# Mutating a minibinder against a Parabacteroides AraC family regulator

The target, an AraC family transcriptional regulator from Parabacteroides, or possibly one domain of it: MDDEKNYAPHKEYIDNWIAGKSYLNETSRRHLIKEMGLNRNSFARFFRGTYCCDFKAWLNTLRLEEAKQMLVEYPDKPICEISDHVCMSRSTFHRLFSQKYNCTPLEYRQQVTKSTPI

The starting minibinder, 73 residues long: SKSEEQRKAAELAEKLIAELKRLAPQMSDKDLREQLMSMVKEIAEKIKNKELRADAFAKLQLAFARILDKRKQ

Predicted starting complex, target first:
């Protein structure tokens, strides 16, 4: 975390960007970089210096966590509409969701809605 | 092992998220953001795998954003 001083305002910007659910946009990376007033190289330095992690993996987790919440909050919403909402193709959504949570989106919905008292 | 590392990363993320939620009623937005930054540093120190680190950061940051959103409501 070598460049903390130079990136403090950008950390708050990312918090607000997440709060506004801007990760649910097809051009999320490009828009984030532009809104932060950075270019690709300076954004990469910022992100690596602050989080030391893979940007695509980070973005996918944000989207999958949103979908996970939607599966429970909207129990009658078709799975394909949820995948569309989080900007993932159906096949990518099922694959990544299953890899991360060890169950399919439908299985997750069934487990949580049945075991959560109303 | 890789399975053990994955489980430890998930447990750390869940612990930090629970802590953040527990502390939120006691703290201003500014103080809670400082707590978030401390947790980000702890994740970076304890989780070496970049993909597992990304996962933990994203989950923690989402929990923080949802807390702030509820406060505005």
């Amino acid at each position: 975390m070598d460049d903390e001083k130079n990136y403090a305002p950008h950390k708050e910007y990312i918090d607000n960007w997440i709060a506004g659910k801007s990760y649910l946009n097809e051009t999320s990376r490009r828009h984030l970089i532009k809104e932060m007033g950075l270019n690709r190289n300076s954004f990469a330095r910022f992100f690596r210096g602050t989080y030391c992690c893979d940007f695509k993996a980070w973005l996918n987790t944000l989207r999958l966590e949103e979908a996970k919440q939607m599966l429970v909050e909207y129990p009658d919403k078709p799975i394909c509409e949820i995948s569309d909402h989080v900007c993932m193709s159906r096949s990518t959504f099922h694959r990544l969701f299953s890899q991360k949570y060890n169950c399919t989106p439908l299985e997750y919905r069934q487990q949580v809605t049945k075991s959560t008292p109303i | 092992s890789k399975s053990e590392e994955q489980r430890k990363a998930a447990e750390l993320a869940e612990k930090l998220i629970a802590e953040l939620k527990r502390l939120a009623p006691q703290m201003s937005d500014k103080d809670l953001r400082e707590q978030l930054m401390s947790m980000v540093k702890e994740i970076a120190e304890k989780i070496k795998n970049k993909e597992l680190r990304a996962d933990a950061f994203a989950k923690l940051q989402l929990a923080f954003a949802r807390i702030l959103d509820k406060r505005k409501q």

The target's site is mostly helical. Ile18, Tyr23, Tyr51, Trp58 and Leu62 offer aromatic and hydrophobic surface, a loop contributes Cys52, Cys53 and Asp54, and Lys11, Asp15, Glu65 and Lys100 add charge. The binder meets it mainly through helix 3, with help from helix 2.

All structures and outcomes here are computed predictions, not laboratory measurements. Each step mutates the current lead, the best binder so far, beginning with the starting design.

## Lys50Val + Ala54Val + Phe64Lys

What do two valines and a lysine do to helix 3? The variant scores far below the current lead. Binder Lys64 gains a salt bridge to target Asp15, but Val54 lacks alanine's contact with target Trp58, and binder Arg53 leaves the target's loop. Branched valine may fit poorly here.

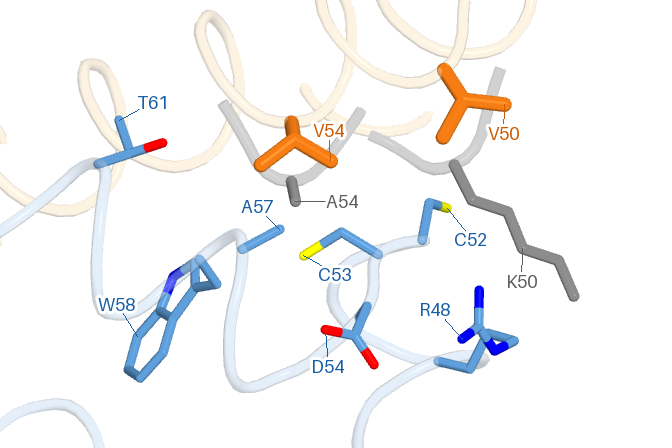
Ala54Val and Lys50Val near target Arg48, Cys53 and Trp58, with old side chains gray, new ones orange and target residues blue. Each close-up shows one of several predicted models, with close polar atoms joined by dashes; a bond that most other predictions lack is treated as absent in the text.

## Glu51Met + Arg53Phe + Ala58Arg

Can helix 3 trade two charges for hydrophobic groups and take an arginine elsewhere? This design is predicted to bind far worse. It has no reliable pose to inspect. Binder Ala58 sits against target Trp58, Thr61 and Leu62, where a long, charged arginine plausibly lacks room.

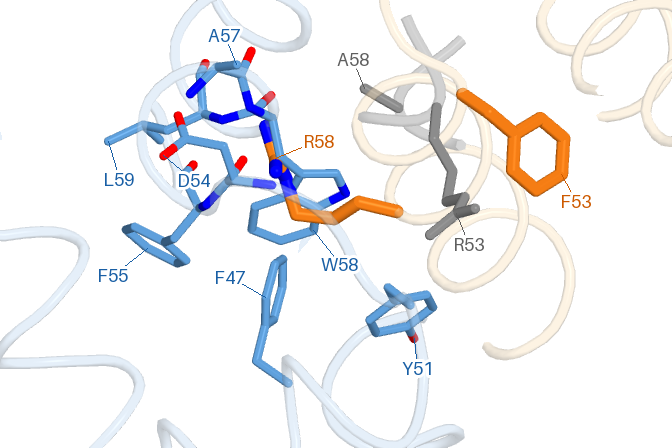
Ala58Arg and Arg53Phe laid onto the earlier pose, near target Tyr51, Ala57 and Trp58.

## Lys50Arg + Ala54Pro + Lys59Tyr

What happens when proline enters helix 3 with arginine and tyrosine? The combination is expected to hurt greatly. Binder Tyr59 keeps lysine's contacts, but Pro54 loses target Ala57 and Trp58, and binder Arg53 again releases the loop. Proline lacks a backbone hydrogen-bond donor and may distort this stretch.

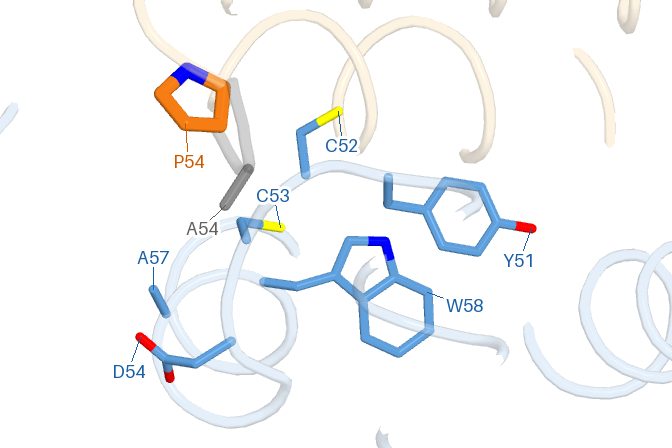
Ala54Pro beside target Cys53, Ala57 and Trp58.

## Leu36Ile + Lys50Ala + Ala58Leu

How do three aliphatic replacements fare? They come out far behind in the prediction, with the binder's placement uncertain. In the current lead, binder Leu36 on helix 2 only grazes target Asp15, and binder Lys50 lies near the like-charged target Arg48. Neither offers much to lose, so crowding at binder position 58 is the likelier cause.

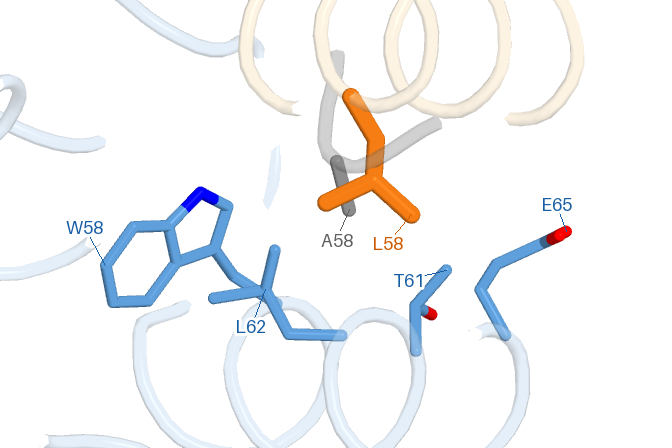
Ala58Leu among target Trp58, Thr61, Leu62 and Glu65.

## Glu51Gln + Leu62Met + Arg66Gln

Does helix 3 tolerate two glutamines and a methionine? The result is inferior by the score. Binder Gln66 loses arginine's hydrogen bond to target Gln69, and binder Gln51 only brushes target Ala57. Binder Met62 exchanges target Tyr23 for target Leu62. New packing between helix 2 and target Thr50 and Cys52 apparently fails to compensate.

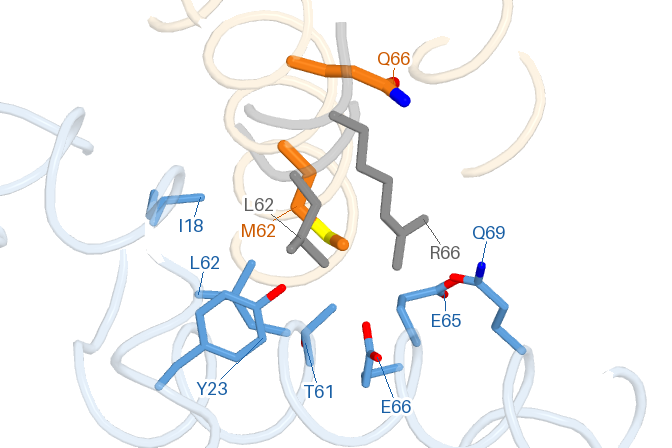
Leu62Met and Arg66Gln near target Tyr23, Leu62, Glu65 and Gln69.

## Phe57Asp + Gln61Lys

What if charges face the target's aromatic rings? The pair scores far below the current lead. Binder Gln61 hydrogen-bonds to target Tyr51 and Trp58 and touches target Ile18, whereas lysine only rests against the tyrosine. Binder Asp57 gains a hydrogen bond to target Trp58, but stripping water from charged groups probably costs more than that repays.

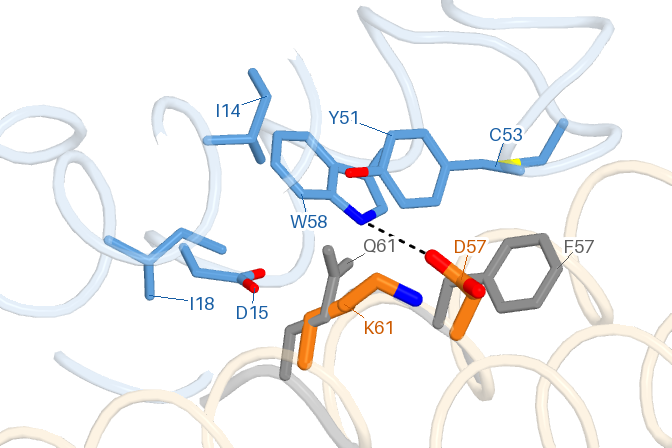
Gln61Lys and Phe57Asp with target Ile18, Tyr51 and Trp58.

## Arg33Tyr + Glu51Ala + Ala58Ser

What comes of removing two charges and adding a serine? Predicted binding is far worse, and no dependable pose emerges. Tyrosine cannot reproduce the salt bridge from binder Arg33 on helix 2 to target Asp15, while serine brings a hydroxyl into largely nonpolar surroundings. Either could contribute.

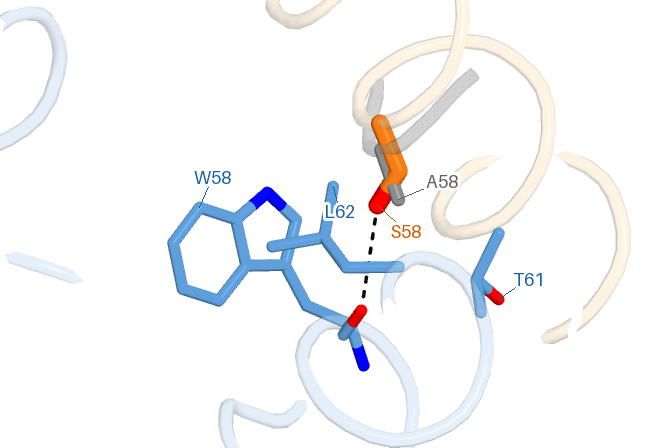
Ala58Ser beside target Trp58, Thr61 and Leu62.

## Ala58Ser + Leu62Asn

Can neighboring turns of helix 3 become polar? This variant is far inferior by the score. Its pose is unresolved, but the original residues together cover target Tyr23, Trp58, Thr61, Leu62 and Glu65. Small polar groups probably cover the hydrophobic parts of that surface poorly.

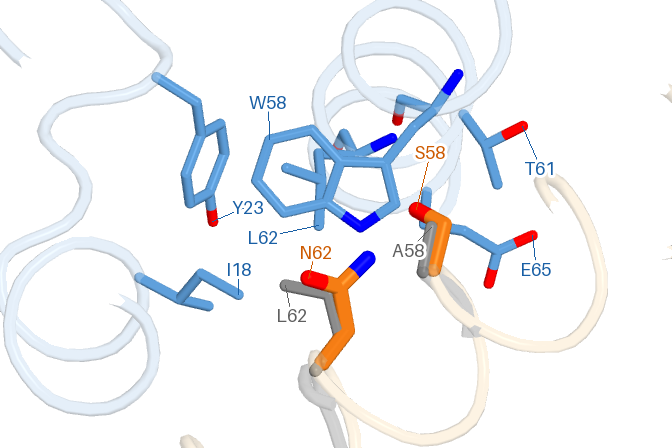
Ala58Ser and Leu62Asn laid onto the earlier pose, near target Tyr23, Trp58 and Leu62.

## Arg53Ile + Leu62Ile

How does a pair of isoleucines compare? It comes out far behind in the prediction, without a trustworthy pose. Isoleucine's side chain cannot make binder Arg53's hydrogen bond to the target Cys52 backbone. At binder position 62, branching closer to the backbone may also disturb packing against target Tyr23.

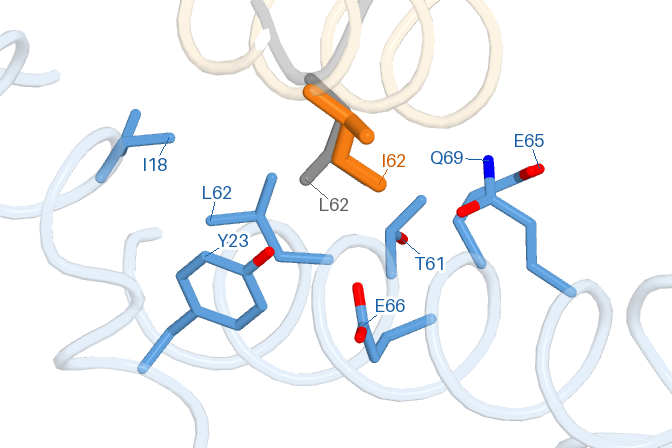
Leu62Ile near target Tyr23, Leu62 and Glu65.

## Ala44Gln + Arg53Asn + Asp55Tyr

What about two amides and a tyrosine? Together they are expected to hurt substantially. Binder Tyr55 still touches target Thr61 and Lys100, but without aspartate's hydrogen bond and salt bridge. Binder Asn53 scarcely reaches the loop, and binder Gln44 finds no stable partner. The pose shifts, suggesting that the lost polar contacts help set its position.

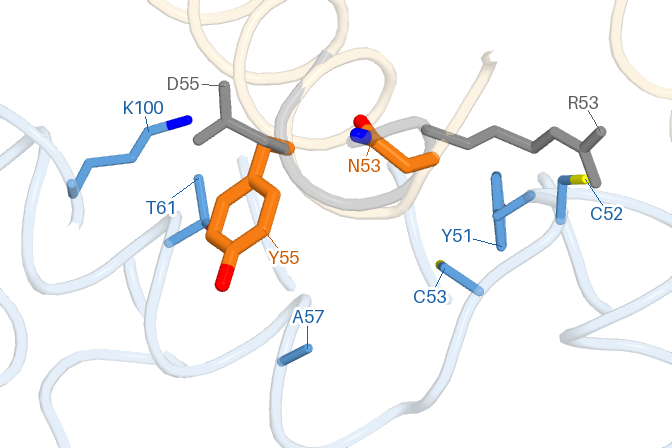
Asp55Tyr and Arg53Asn with target Cys52, Cys53, Thr61 and Lys100.

## Ala54Lys + Ala58Ile

Is there room to enlarge two interface alanines? The design scores far below the current lead. Binder Ile58 keeps alanine's neighbors, but the pose moves and binder Arg53 leaves the loop. Binder Lys54 ends up near target Lys100, so both bulk and charge repulsion may be involved.

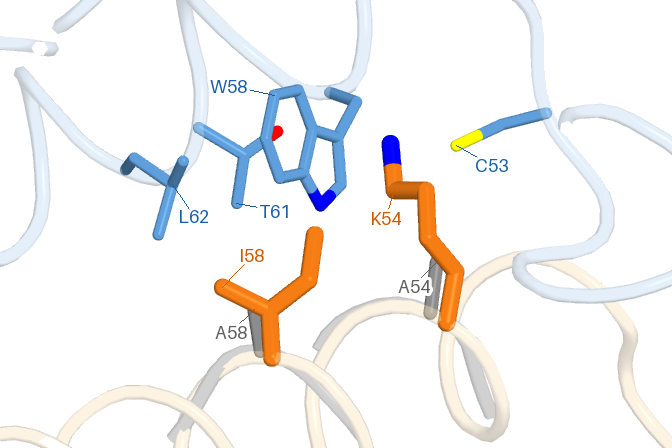
Ala54Lys and Ala58Ile near target Cys53, Trp58, Thr61 and Leu62, with the old binder laid onto the new pose.

## Met37Asp + Lys48Pro + Lys59Ile

What follows from mutating helix 2, helix 3 and the loop between them? The variant is predicted to bind better and becomes the current lead, carrying all three mutations forward.

Where binder Met37 simply rests against target Lys11, aspartate forms a salt bridge, despite lying near target Glu4. Binder Ile59 keeps lysine's contact with target Glu65 but not Thr61. Binder Pro48 makes no lasting target contact, though it might stiffen its loop. The salt bridge is a plausible explanation, but no mutation is tested alone.

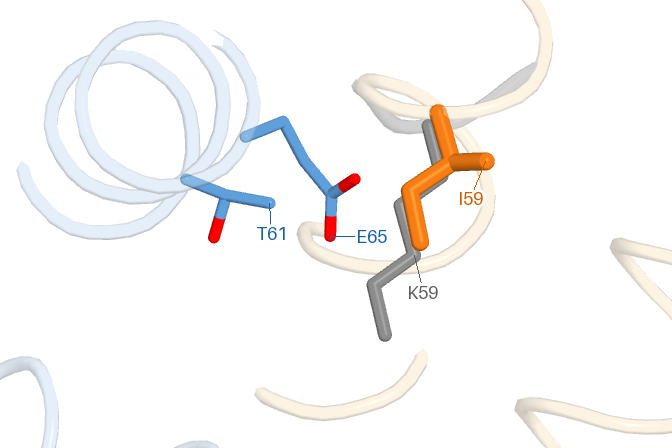
Lys59Ile beside target Thr61 and Glu65.

## Ala44Phe + Lys50Val + Ala54Leu

Does the region around the target's loop suit more hydrophobic partners? This set is far inferior by the score. Binder Phe44 reaches target Tyr51, and binder Leu54 trades target Ala57 for Thr61. However, binder Arg53 and Asp55 lose their hydrogen bonds to the target, perhaps because the added bulk displaces them.

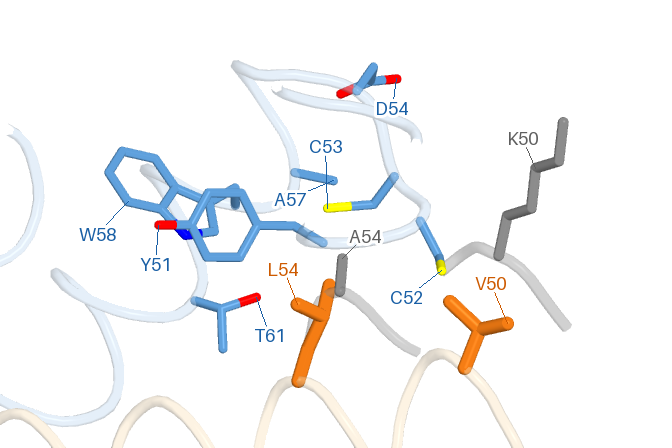
Ala54Leu and Lys50Val near target Cys52, Cys53, Trp58 and Thr61.

## Asp55Tyr + Gln61Tyr

Can tyrosines stand in for two polar residues of helix 3? They are expected to hurt badly, and the complex cannot be modelled with confidence. Binder Asp55 normally links to target Thr61 and Lys100, and binder Gln61 to target Tyr51 and Trp58. Large, neutral rings probably cannot match those interactions.

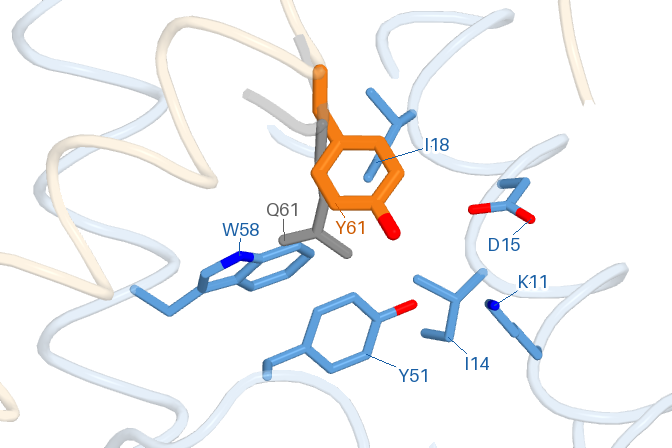
Gln61Tyr among target Ile18, Tyr51 and Trp58.

## Asp55Leu + Ala58Met + Lys72Phe

How does a more hydrophobic helix 3 perform? It scores far below the current lead and has no settled pose. Leucine cannot form a salt bridge with target Lys100, and methionine may crowd target Thr61 and Leu62. Binder Lys72 only skims target Asn16, making its replacement a weaker suspect.

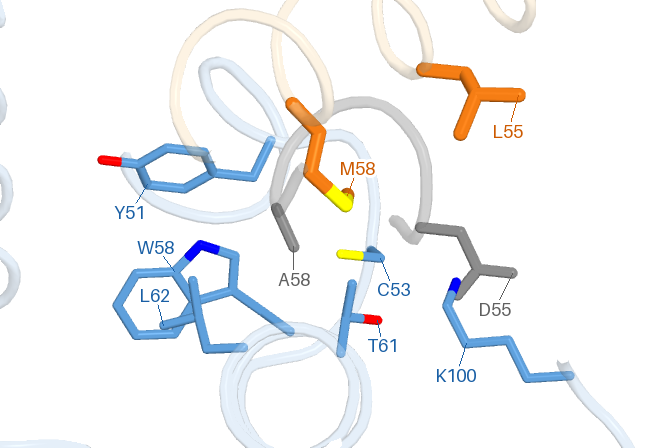
Ala58Met and Asp55Leu with target Trp58, Thr61, Leu62 and Lys100.

## Ala58Ser + Arg66Gln + Lys72Asp

What if serine accompanies a less positive helix end? The prediction puts this design far behind, with its placement unclear. It replaces the arginine that hydrogen-bonds to target Gln69 and adds polarity where binder Ala58 meets target Leu62. Every design containing this serine fares poorly, hinting that smallness alone is insufficient there.

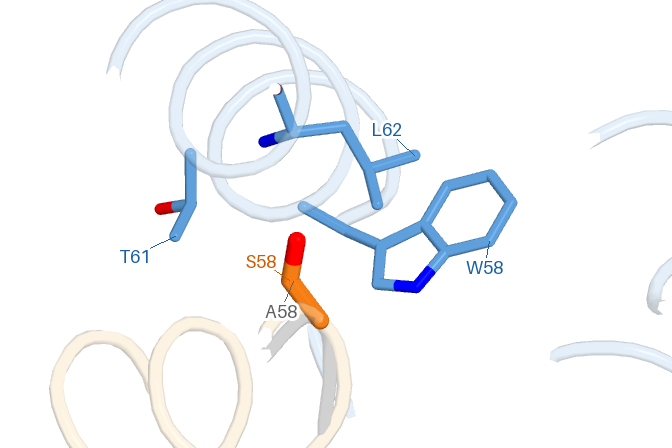
Ala58Ser laid onto the earlier pose, beside target Trp58, Thr61 and Leu62.

## Ala44Lys + Ala54Gly

What happens when one alanine grows and another shrinks? The pair scores above the current lead, and both mutations are kept.

Binder Ala44 makes no consistent contact, but lysine reaches from helix 2 along target Thr50 and Tyr51 and hydrogen-bonds to the backbones of target Gly49 and Thr50. Binder Gly54 touches little itself, yet binder Lys50 gains a backbone-to-backbone hydrogen bond with target Asp54 and packing against target Cys53. Removing the methyl group may let the loop approach more closely. Binder Gln61 does lose its hydrogen bond to target Tyr51, and the two mutations' contributions cannot be separated.

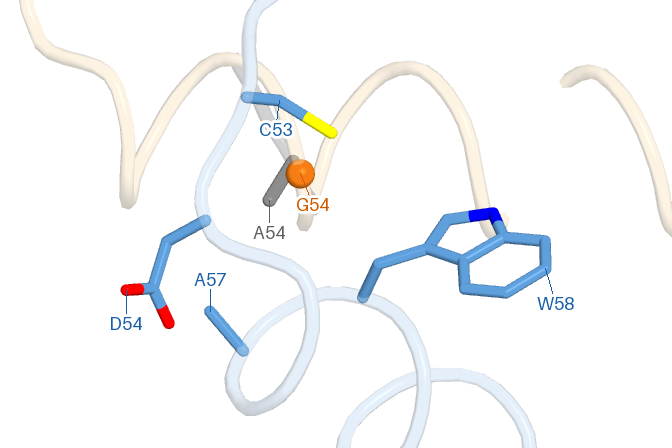
Ala54Gly near target Cys53, Asp54, Ala57 and Trp58.

## Met37Asp + Ala44Lys + Lys48Pro + Ala54Gly + Lys59Ile

The best design overall carries these five mutations. It is predicted to bind far better than the start, with a confidently modelled interface.

Its sequence: SKSEEQRKAAELAEKLIAELKRLAPQMSDKDLREQLDSMVKEIKEKIPNKELRGDAFAILQLAFARILDKRKQ

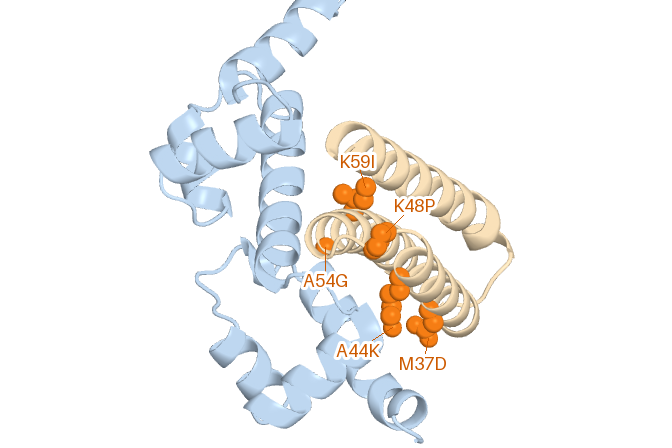
The final complex, with the target pale blue, the binder pale orange and side chains that differ from the start as orange spheres.

## What this target wants from a binder

The predictions favor a helix 3 that lies close to the target, with glycine or alanine at binder position 54 and alanine at 58. Hydrophobic side chains pack around them: binder Val40 and Phe57 against target Tyr51, and binder Leu62 against target Tyr23 and Leu62.

They also favor well-matched polar groups. Binder Arg33, Asp37, Lys41 and Asp55 form salt bridges with target Asp15, Lys11, Glu4 and Lys100, respectively. Binder Gln61 hydrogen-bonds to target Trp58, and binder Arg66 to target Gln69. The long side chains of binder Lys44 and Arg53 reach the target's backbone in and beside its loop.

Because mutations come in groups, the cautions are inferences. The predictions disfavor anything larger than alanine at binder position 54, replacements for alanine at 58, charges at 57 and 61 together, and giving up binder Arg53, Asp55 or Leu62.